# Nanobody design against a grass HMA domain-containing protein

Target, an HMA domain-containing protein from Poaceae: MSDKFYRMTVRMSIDCNGCYKRIRRVLLQMQEDLDSHLIDRKQQRVSVCGAFVPQDVAIKLRNKANRRVEILEIKEIDAGDGHRP

Starting nanobody, numbered sequentially rather than by an antibody scheme: QVQLVESGGGSVQAGGSLRLSCAASGTTSSIKTFGWFRQAPGKEREGVAALLREYEITYYADSVKGRFTVSLDNAKNTVYLQMNSLKPEDTALYYCAAARSDDLIGPKPEDFDYWGQGTQVTVSA

Predicted complex (target, then binder):
């Protein structure tokens, strides 16, 4: 486990209901790594928060959802930061 | 060791396109990540794009998203940067870089082990 807390946003193709369900299932299988997730079908984006290693989560998404992953943002979240999601 | 050779730079008018190539040679099986960087006069070198080789997971700087595409030809050990809708602010010396690690968080120069010589891209208004 990472000893740092991150918010990561990736772009993934979510152009069908089956694609959405598969991505959702993959994210739920990572519950011990992720505190939360958000799937935005209209923008074709997935956001995750938690204490994880960003590249490991991106690799799991790519492999288990079998879809290209583009990392849009990785932000380390510090305690006491005034701007939380 | 790994050698990286960039090509494809040149001059183009705004709105134009260029395709950069980076041929890798040597012990290329050790490479897990390719990166493209650029440095304009008087500025620090900045990450433009990166690609995790095995998984083809990509990253792009905000300033180039939607305009630049990184890709890989594993058979030729060559990484490409397709640059579309070029702007004068894209003018810079562009570098190819490679890393033996895939645990990078965004492309930072200090995380890359091997560097090319750079190829100049000039975009006129």
């Amino acid at each position: 486990m990472s000893d740092k807390f991150y918010r990561m946003t990736v772009r993934m193709s979510i152009d069908c209901n089956g694609c959405y369900k598969r991505i959702r299932r993959v994210l739920l299988q990572m519950q011990e790594d992720l505190d939360s997730h958000l799937i935005d079908r209209k923008q074709q984006r997935v956001s995750v928060c938690g204490a994880f290693v960003p590249q490991d989560v991106a690799i799991k998404l790519r492999n288990k959802a079998n879809r290209r992953v583009e990392i849009l943002e990785i932000k380390e979240i510090d305690a006491g930061d005034g701007h939380r999601p | 060791q790994v050698q990286l050779v960039e090509s494809g730079g040149g001059s183009v008018q705004a709105g134009g396109s260029l395709r950069l190539s980076c041929a890798a040679s040597g012990t290329t099986s050790s490479i897990k990540t390719f990166g493209w960087f650029r440095q304009a006069p008087g500025k620090e070198r900045e990450g433009v794009a990166a690609l995790l080789r095995e998984y083809e997971i990509t990253y792009y700087a905000d300033s180039v998203k939607g305009r630049f595409t990184v890709s890989l030809d594993n058979a030729k050990n060559t990484v490409y940067l397709q640059m579309n809708s070029l702007k004068p602010e894209d003018t810079a010396l562009y570098y190819c870089a490679a890393a033996r690690s895939d645990d990078l968080i965004g492309p930072k120069p200090e995380d890359f082990d091997y560097w090319g010589q750079g190829t100049q891209v000039t975009v006129s208004a």

All structures and changes in binding described here are computed predictions, not experimental observations.

## Step 1. I57F/L104E

The binder's Ile57, in CDR2, lies against target Ala58, Ile59, Arg62, Val69 and Ile71, while Leu104, in CDR3, grazes target Gln55. With I57F/L104E, the nanobody is predicted to bind more weakly than the starting design. It has no reliable placement on the target. A phenyl ring may crowd this largely nonpolar site, though the new charge could also contribute.

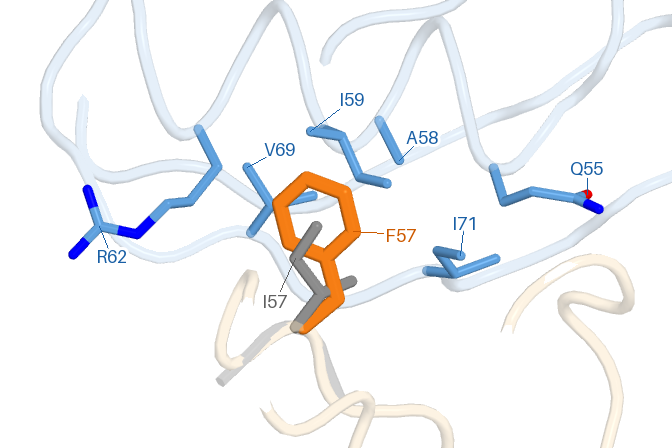
I57F, with the variant laid onto the earlier pose, showing the old side chain in gray, the new in orange and target Gln55, Ala58, Ile59, Arg62, Val69 and Ile71 in blue. Here and below, any dashes link polar atoms that lie close in one sampled model; some don't hold up in repeat predictions, and the text doesn't count them.

## Step 2. D103T/L104H

These changes replace CDR3's Asp103, whose backbone hydrogen-bonds to target Gln55, and its neighbor Leu104. The variant is predicted to bind more weakly. Its position is uncertain, so contacts offer no explanation.

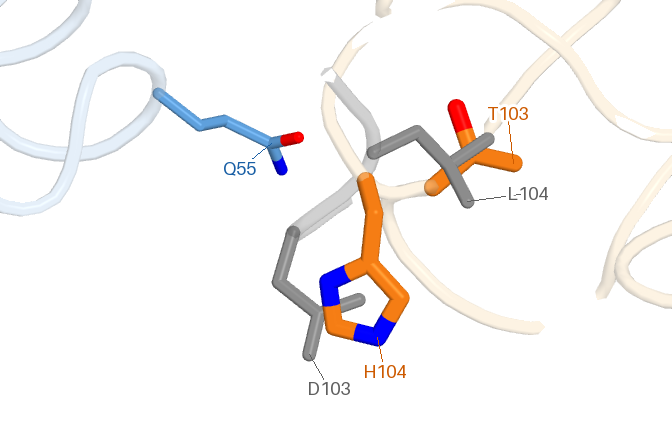
D103T/L104H beside target Gln55.

## Step 3. L52Y/E56D

In CDR2, Leu52 rests on target Ile59, and Glu56 forms a salt bridge with target Arg68. Weaker binding is predicted for L52Y/E56D, and no dependable complex emerges. Tyrosine may be too bulky beside Ile59, or the shorter aspartate may reach Arg68 poorly.

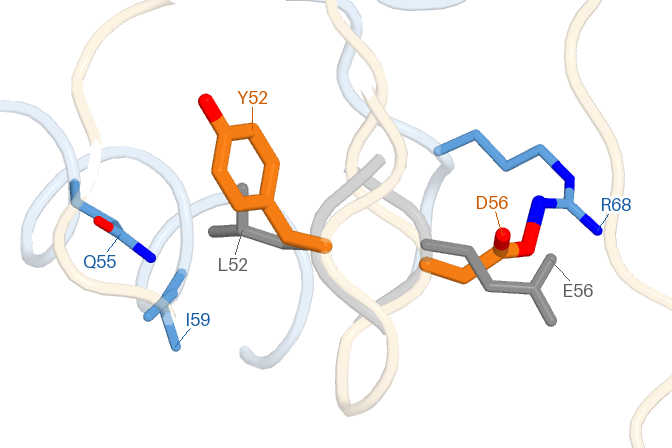
L52Y/E56D with target Gln55, Ile59 and Arg68.

## Step 4. Y59M

The binder's Tyr59, in CDR2, packs against Ile71 on a target strand. With methionine there, the nanobody is predicted to bind much more tightly, and Y59M is carried forward. Met59 touches the same residue, so a flexible nonpolar chain probably fits the branched isoleucine better than a rigid ring does.

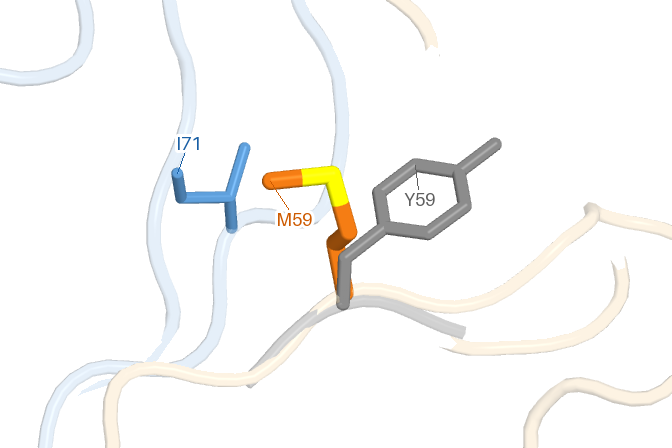
Y59M beside target Ile71.

## Step 5. Y55L/L104N

CDR2's Tyr55 covers Ile59, Arg62 and Asn63 on a target helix, and its backbone hydrogen-bonds to Arg62. Leu104 only brushes target Gln55. Y55L/L104N is predicted to bind much more weakly than the best design so far. No convincing binding mode is found. Losing the broad aromatic face is a plausible cause, although neither change is isolated.

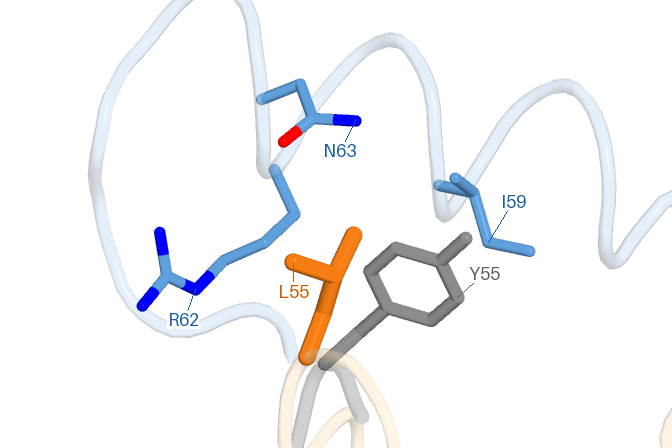
Y55L with target Ile59, Arg62 and Asn63.

## Step 6. M59Y/D103N

This step restores tyrosine in place of Met59, which contacts target Ile71, and removes the charge of Asp103, which now packs against and hydrogen-bonds to target Gln55. The variant is predicted to bind more weakly. Tyr59 still meets Ile71, but Asn103 hardly reaches Gln55. That glutamine instead gains packing from binder Leu52 and hydrogen bonds from the backbones of Asp102 and Leu104. These gains apparently fail to offset the return of tyrosine.

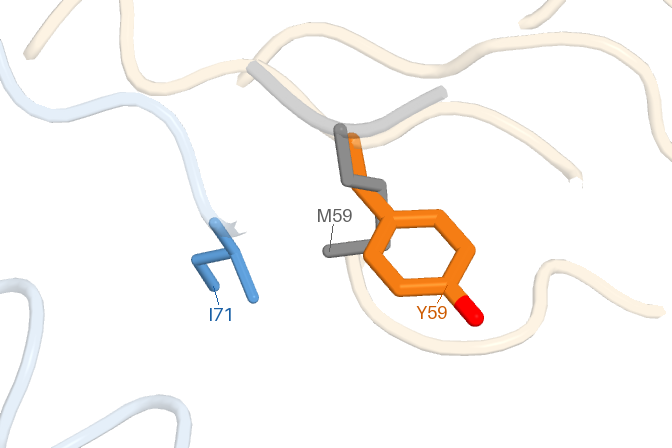
M59Y beside target Ile71.

## Step 7. M59Y/I105L

The same reversion at Met59 is paired with a change at CDR3's Ile105, which touches target Pro54 and Ile74. Here the design is predicted to bind much more weakly. Tyr59 stays on Ile71, and Leu105 adds target Tyr6 to its contacts, while Asp103 stops packing on Gln55. Given step 4, the reversion could explain much of the loss.

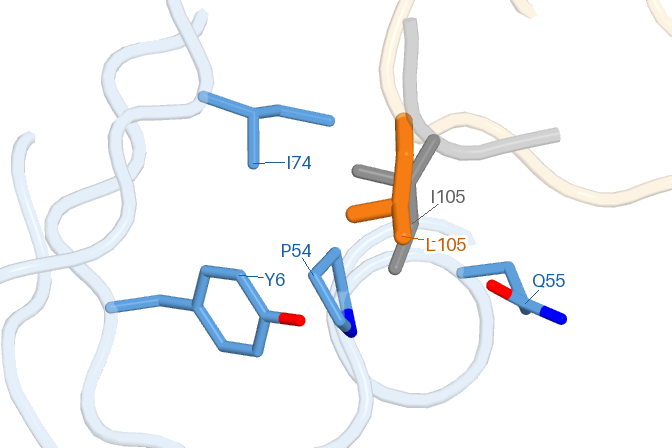
I105L with target Tyr6, Pro54, Gln55 and Ile74.

## Step 8. I105F

Ile105 alone changes, putting an aromatic residue where it meets target Pro54 and Ile74. The prediction is for weaker binding. Like leucine, phenylalanine also reaches target Tyr6, and Asp103 again loses its packing on Gln55. Both replacements may nudge CDR3 out of a position that the β-branched isoleucine supports.

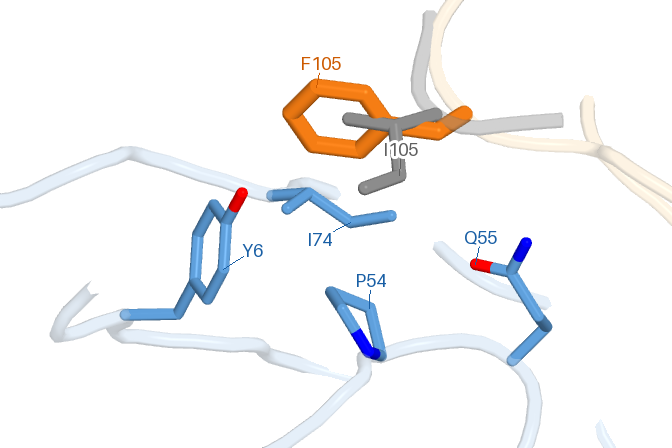
I105F with target Tyr6, Pro54, Gln55 and Ile74.

## Step 9. Y55P

Proline replaces the binder's Tyr55, which lies across target Ile59, Arg62 and Asn63. This variant is predicted to bind much more weakly. Pro55 touches the same residues, but the backbone hydrogen bond to Arg62 disappears, and a new one from the Leu104 backbone to target Gln55 does not compensate. Proline offers less surface and constrains the loop, and both effects probably matter.

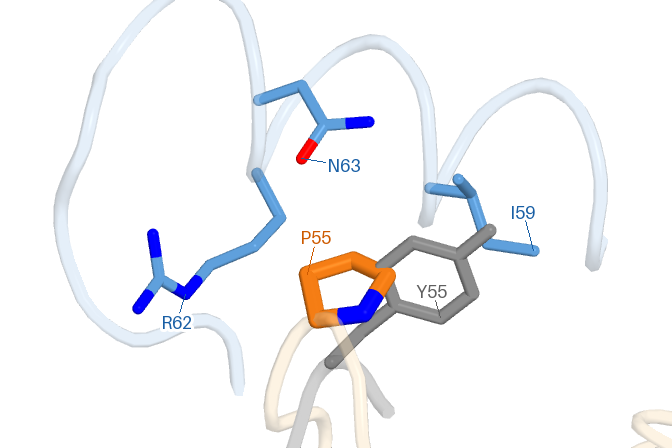
Y55P with target Ile59, Arg62 and Asn63.

## Step 10. L52M/L104G

In the best design so far, binder Leu52 has no persistent target contact, and Leu104 just skims target Gln55. L52M/L104G is predicted to bind more tightly, and both changes are kept. Met52 packs against target Gln55 and Ile59, Gly104 makes no lasting contact, and Asp103 loses its packing on Gln55. Methionine's reach may fill a gap beside the helix, and glycine may relax CDR3, but their contributions cannot be separated.

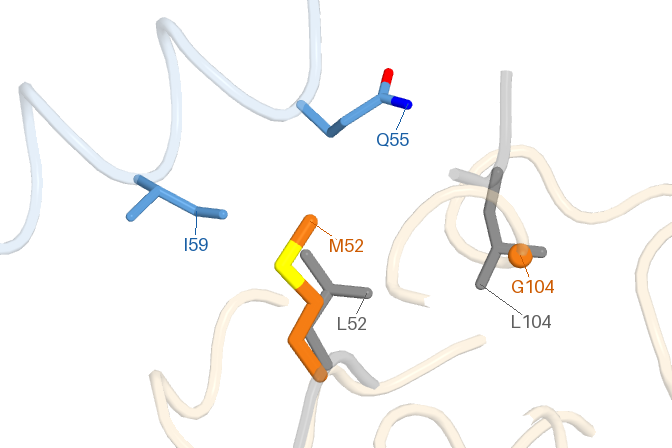
L52M/L104G with target Gln55 and Ile59.

## Step 11. Y55L/D103M

The changes remove Tyr55's ring from the target helix and replace Asp103, which hydrogen-bonds to target Gln55. Much weaker binding is predicted. As in step 5, the complex is poorly defined. Y55L is common to both steps, which suggests that a nonpolar side chain alone cannot stand in for tyrosine.

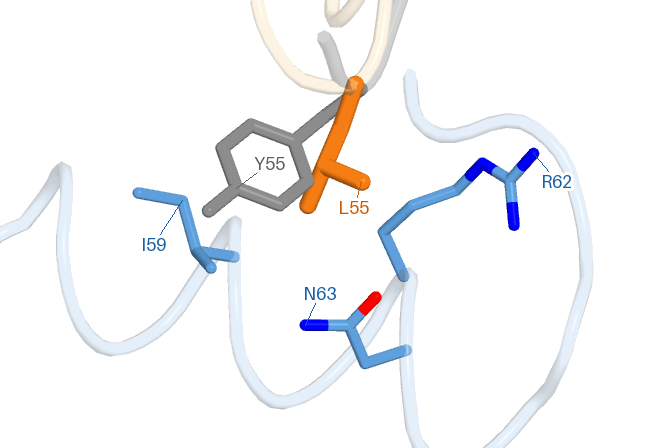
Y55L with target Ile59, Arg62 and Asn63.

## Step 12. I57V/T58D

Binder Ile57 sits between the target's helix and strand, and the backbone of Thr58 hydrogen-bonds to the target backbone at Val69 and Ile71. With I57V/T58D, the nanobody is predicted to bind much more weakly, and it cannot be placed with confidence. Valine may underfill the site. Aspartate favors strand conformations less than threonine does and could also be repelled by target Glu70.

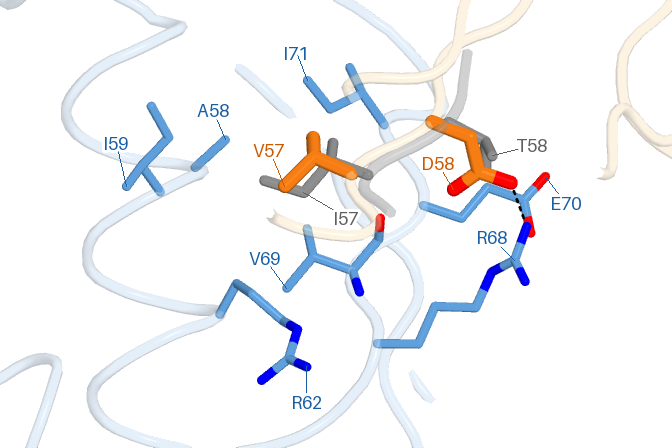
I57V/T58D with target Ala58, Ile59, Arg62, Arg68, Val69, Glu70 and Ile71.

## Step 13. T33A/D102E

Thr33, in CDR1, has no regular contact with the target, and Asp102, in CDR3, lightly touches target Gln55 and Ile59. The pair of changes is predicted to make the nanobody bind much more weakly. Ala33 and Glu102 behave much like the residues they replace, so the contacts do not explain the loss.

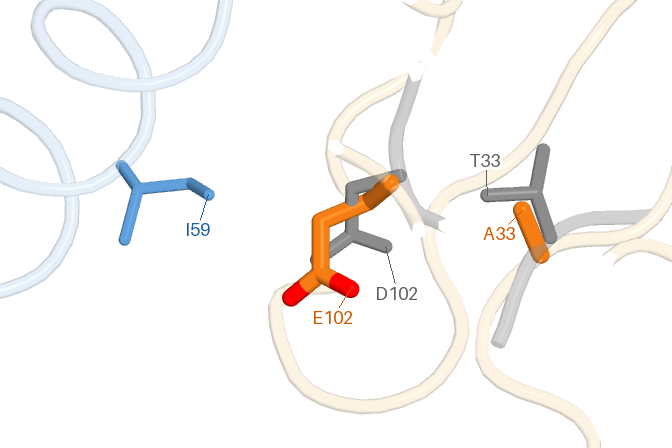
T33A/D102E with target Ile59.

## Step 14. D103G/G106S

Within CDR3, Asp103 hydrogen-bonds to target Gln55, while Gly106 makes no sustained contact. D103G/G106S is predicted to bind more tightly and becomes the best design so far. Gly103 only grazes Gln55 and Ser106 stays clear of the target, but Asp102 now packs against Gln55. Moving the flexible glycine along the loop may let it settle better, even at the cost of a hydrogen bond.

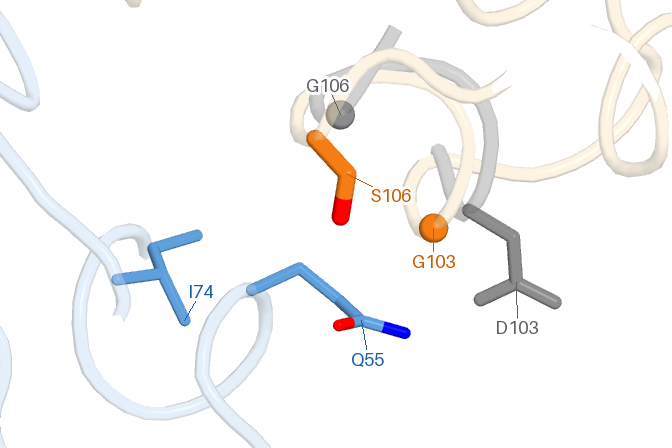
D103G/G106S with target Gln55 and Ile74.

## Step 15. E56W/P107L

Binder Glu56 pairs with target Arg68, whereas CDR3's Pro107 has no stable target contact. This variant is predicted to bind much more weakly. Trp56 packs against Arg68, Leu107 remains off the interface, and the Gly104 backbone gains a hydrogen bond to target Gln55. However, Met59 loses a contact with target Ile74, and Asp102 no longer packs on Gln55 or Ile59. The spread of these effects suggests a shift in CDR3.

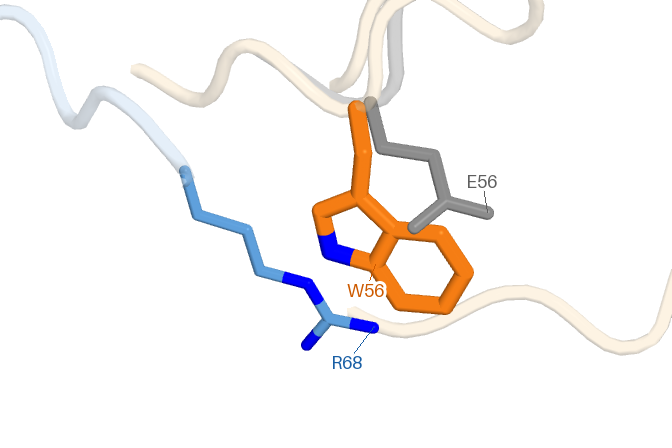
E56W beside target Arg68.

## Step 16. D102M/I105V

In the best design so far, Asp102 packs on target Gln55 and Ile59, and Ile105 now rests on target Ile71. Replacing both gives a design predicted to bind much more weakly, with no trustworthy pose. Valine may fall short of Ile71, or methionine may disturb the loop's fit against the helix.

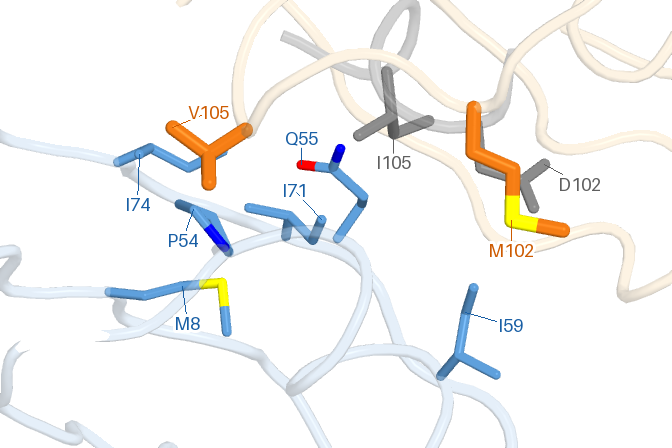
D102M/I105V, with the variant laid onto the earlier pose, showing target Met8, Pro54, Gln55, Ile59, Ile71 and Ile74.

## Step 17. E56W

Tryptophan again replaces Glu56, the salt-bridge partner of target Arg68, now with no other change. The variant is predicted to bind about as tightly as the best design so far and is not adopted. Trp56 packs against Arg68, and an indole lying on an arginine may make up for the lost charge pair. The comparison points to P107L in step 15, perhaps because proline holds CDR3 in shape.

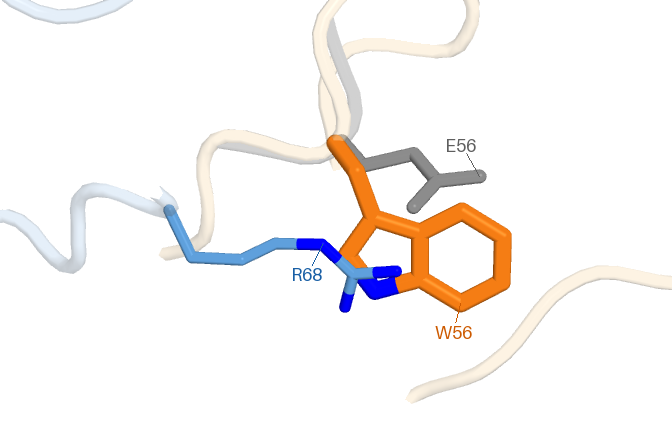
E56W beside target Arg68.

## Step 18. M52S/G103D

Met52 packs against target Gln55 and Ile59, and Gly103 is at the margin of Gln55. With serine at 52 and aspartate restored at 103, the nanobody is predicted to bind much more weakly. Ser52 keeps no steady contact. The Asp103 backbone hydrogen-bonds to Gln55, but Asp102 stops packing there. The lost packing probably outweighs the added bond.

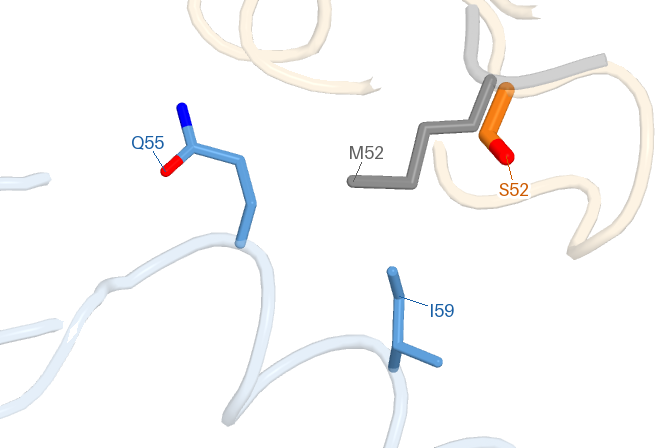
M52S with target Gln55 and Ile59.

## Step 19. Y55A/G103I

Y55A strips the ring that covers target Ile59, Arg62 and Asn63, and G103I adds bulk where glycine skims target Gln55. The prediction is for much weaker binding, and the pose is unresolved. This fits the earlier replacements of Tyr55, although isoleucine may also strain CDR3.

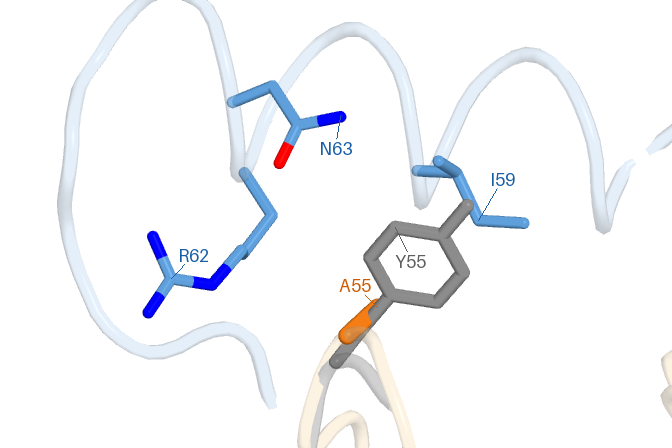
Y55A with target Ile59, Arg62 and Asn63.

## The final design and what the target favors

The best design overall comes from step 14 and carries L52M/Y59M/D103G/L104G/G106S. It is predicted to bind much more tightly than the starting nanobody, with a confidently modelled interface.

Final sequence: QVQLVESGGGSVQAGGSLRLSCAASGTTSSIKTFGWFRQAPGKEREGVAALMREYEITMYADSVKGRFTVSLDNAKNTVYLQMNSLKPEDTALYYCAAARSDGGISPKPEDFDYWGQGTQVTVSA

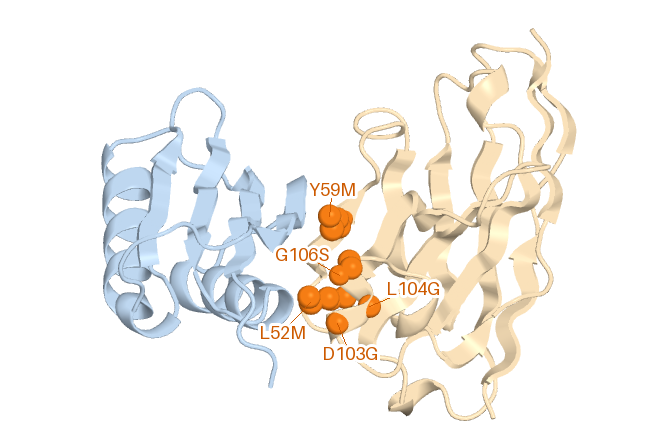
The final complex, with the target in pale blue, the binder in pale orange and the side chains that differ from the start as orange spheres.

The predictions favor an interface carried mainly by CDR2, spanning a target helix and the adjacent strand. On the helix, they favor tyrosine at binder position 55, over target Ile59, Arg62 and Asn63, and a long, flexible methionine at 52, against Gln55 and Ile59. Binder Ile57 occupies the site between helix and strand, and variants with a larger or smaller residue there fare worse, though always alongside another change.

Along the strand, the clearest preference is for methionine over tyrosine at binder position 59, which finally contacts target Ile71, Glu73 and Ile74. Binder Thr58 pairs its backbone with that of Ile71. Framework residues Tyr60 and Lys65, never varied, meet target Glu70 and Leu72, respectively. Binder position 56 accepts either glutamate or tryptophan against target Arg68.

In CDR3, the predictions favor keeping Asp102 against the helix, Ile105 against target Ile71 and proline at 107. Glycines at 103 and 104 and serine at 106 belong to the best design, although each arrived as part of a pair. The predictions argue against removing the ring at 55, enlarging 105 or giving up packing for extra hydrogen bonds to target Gln55.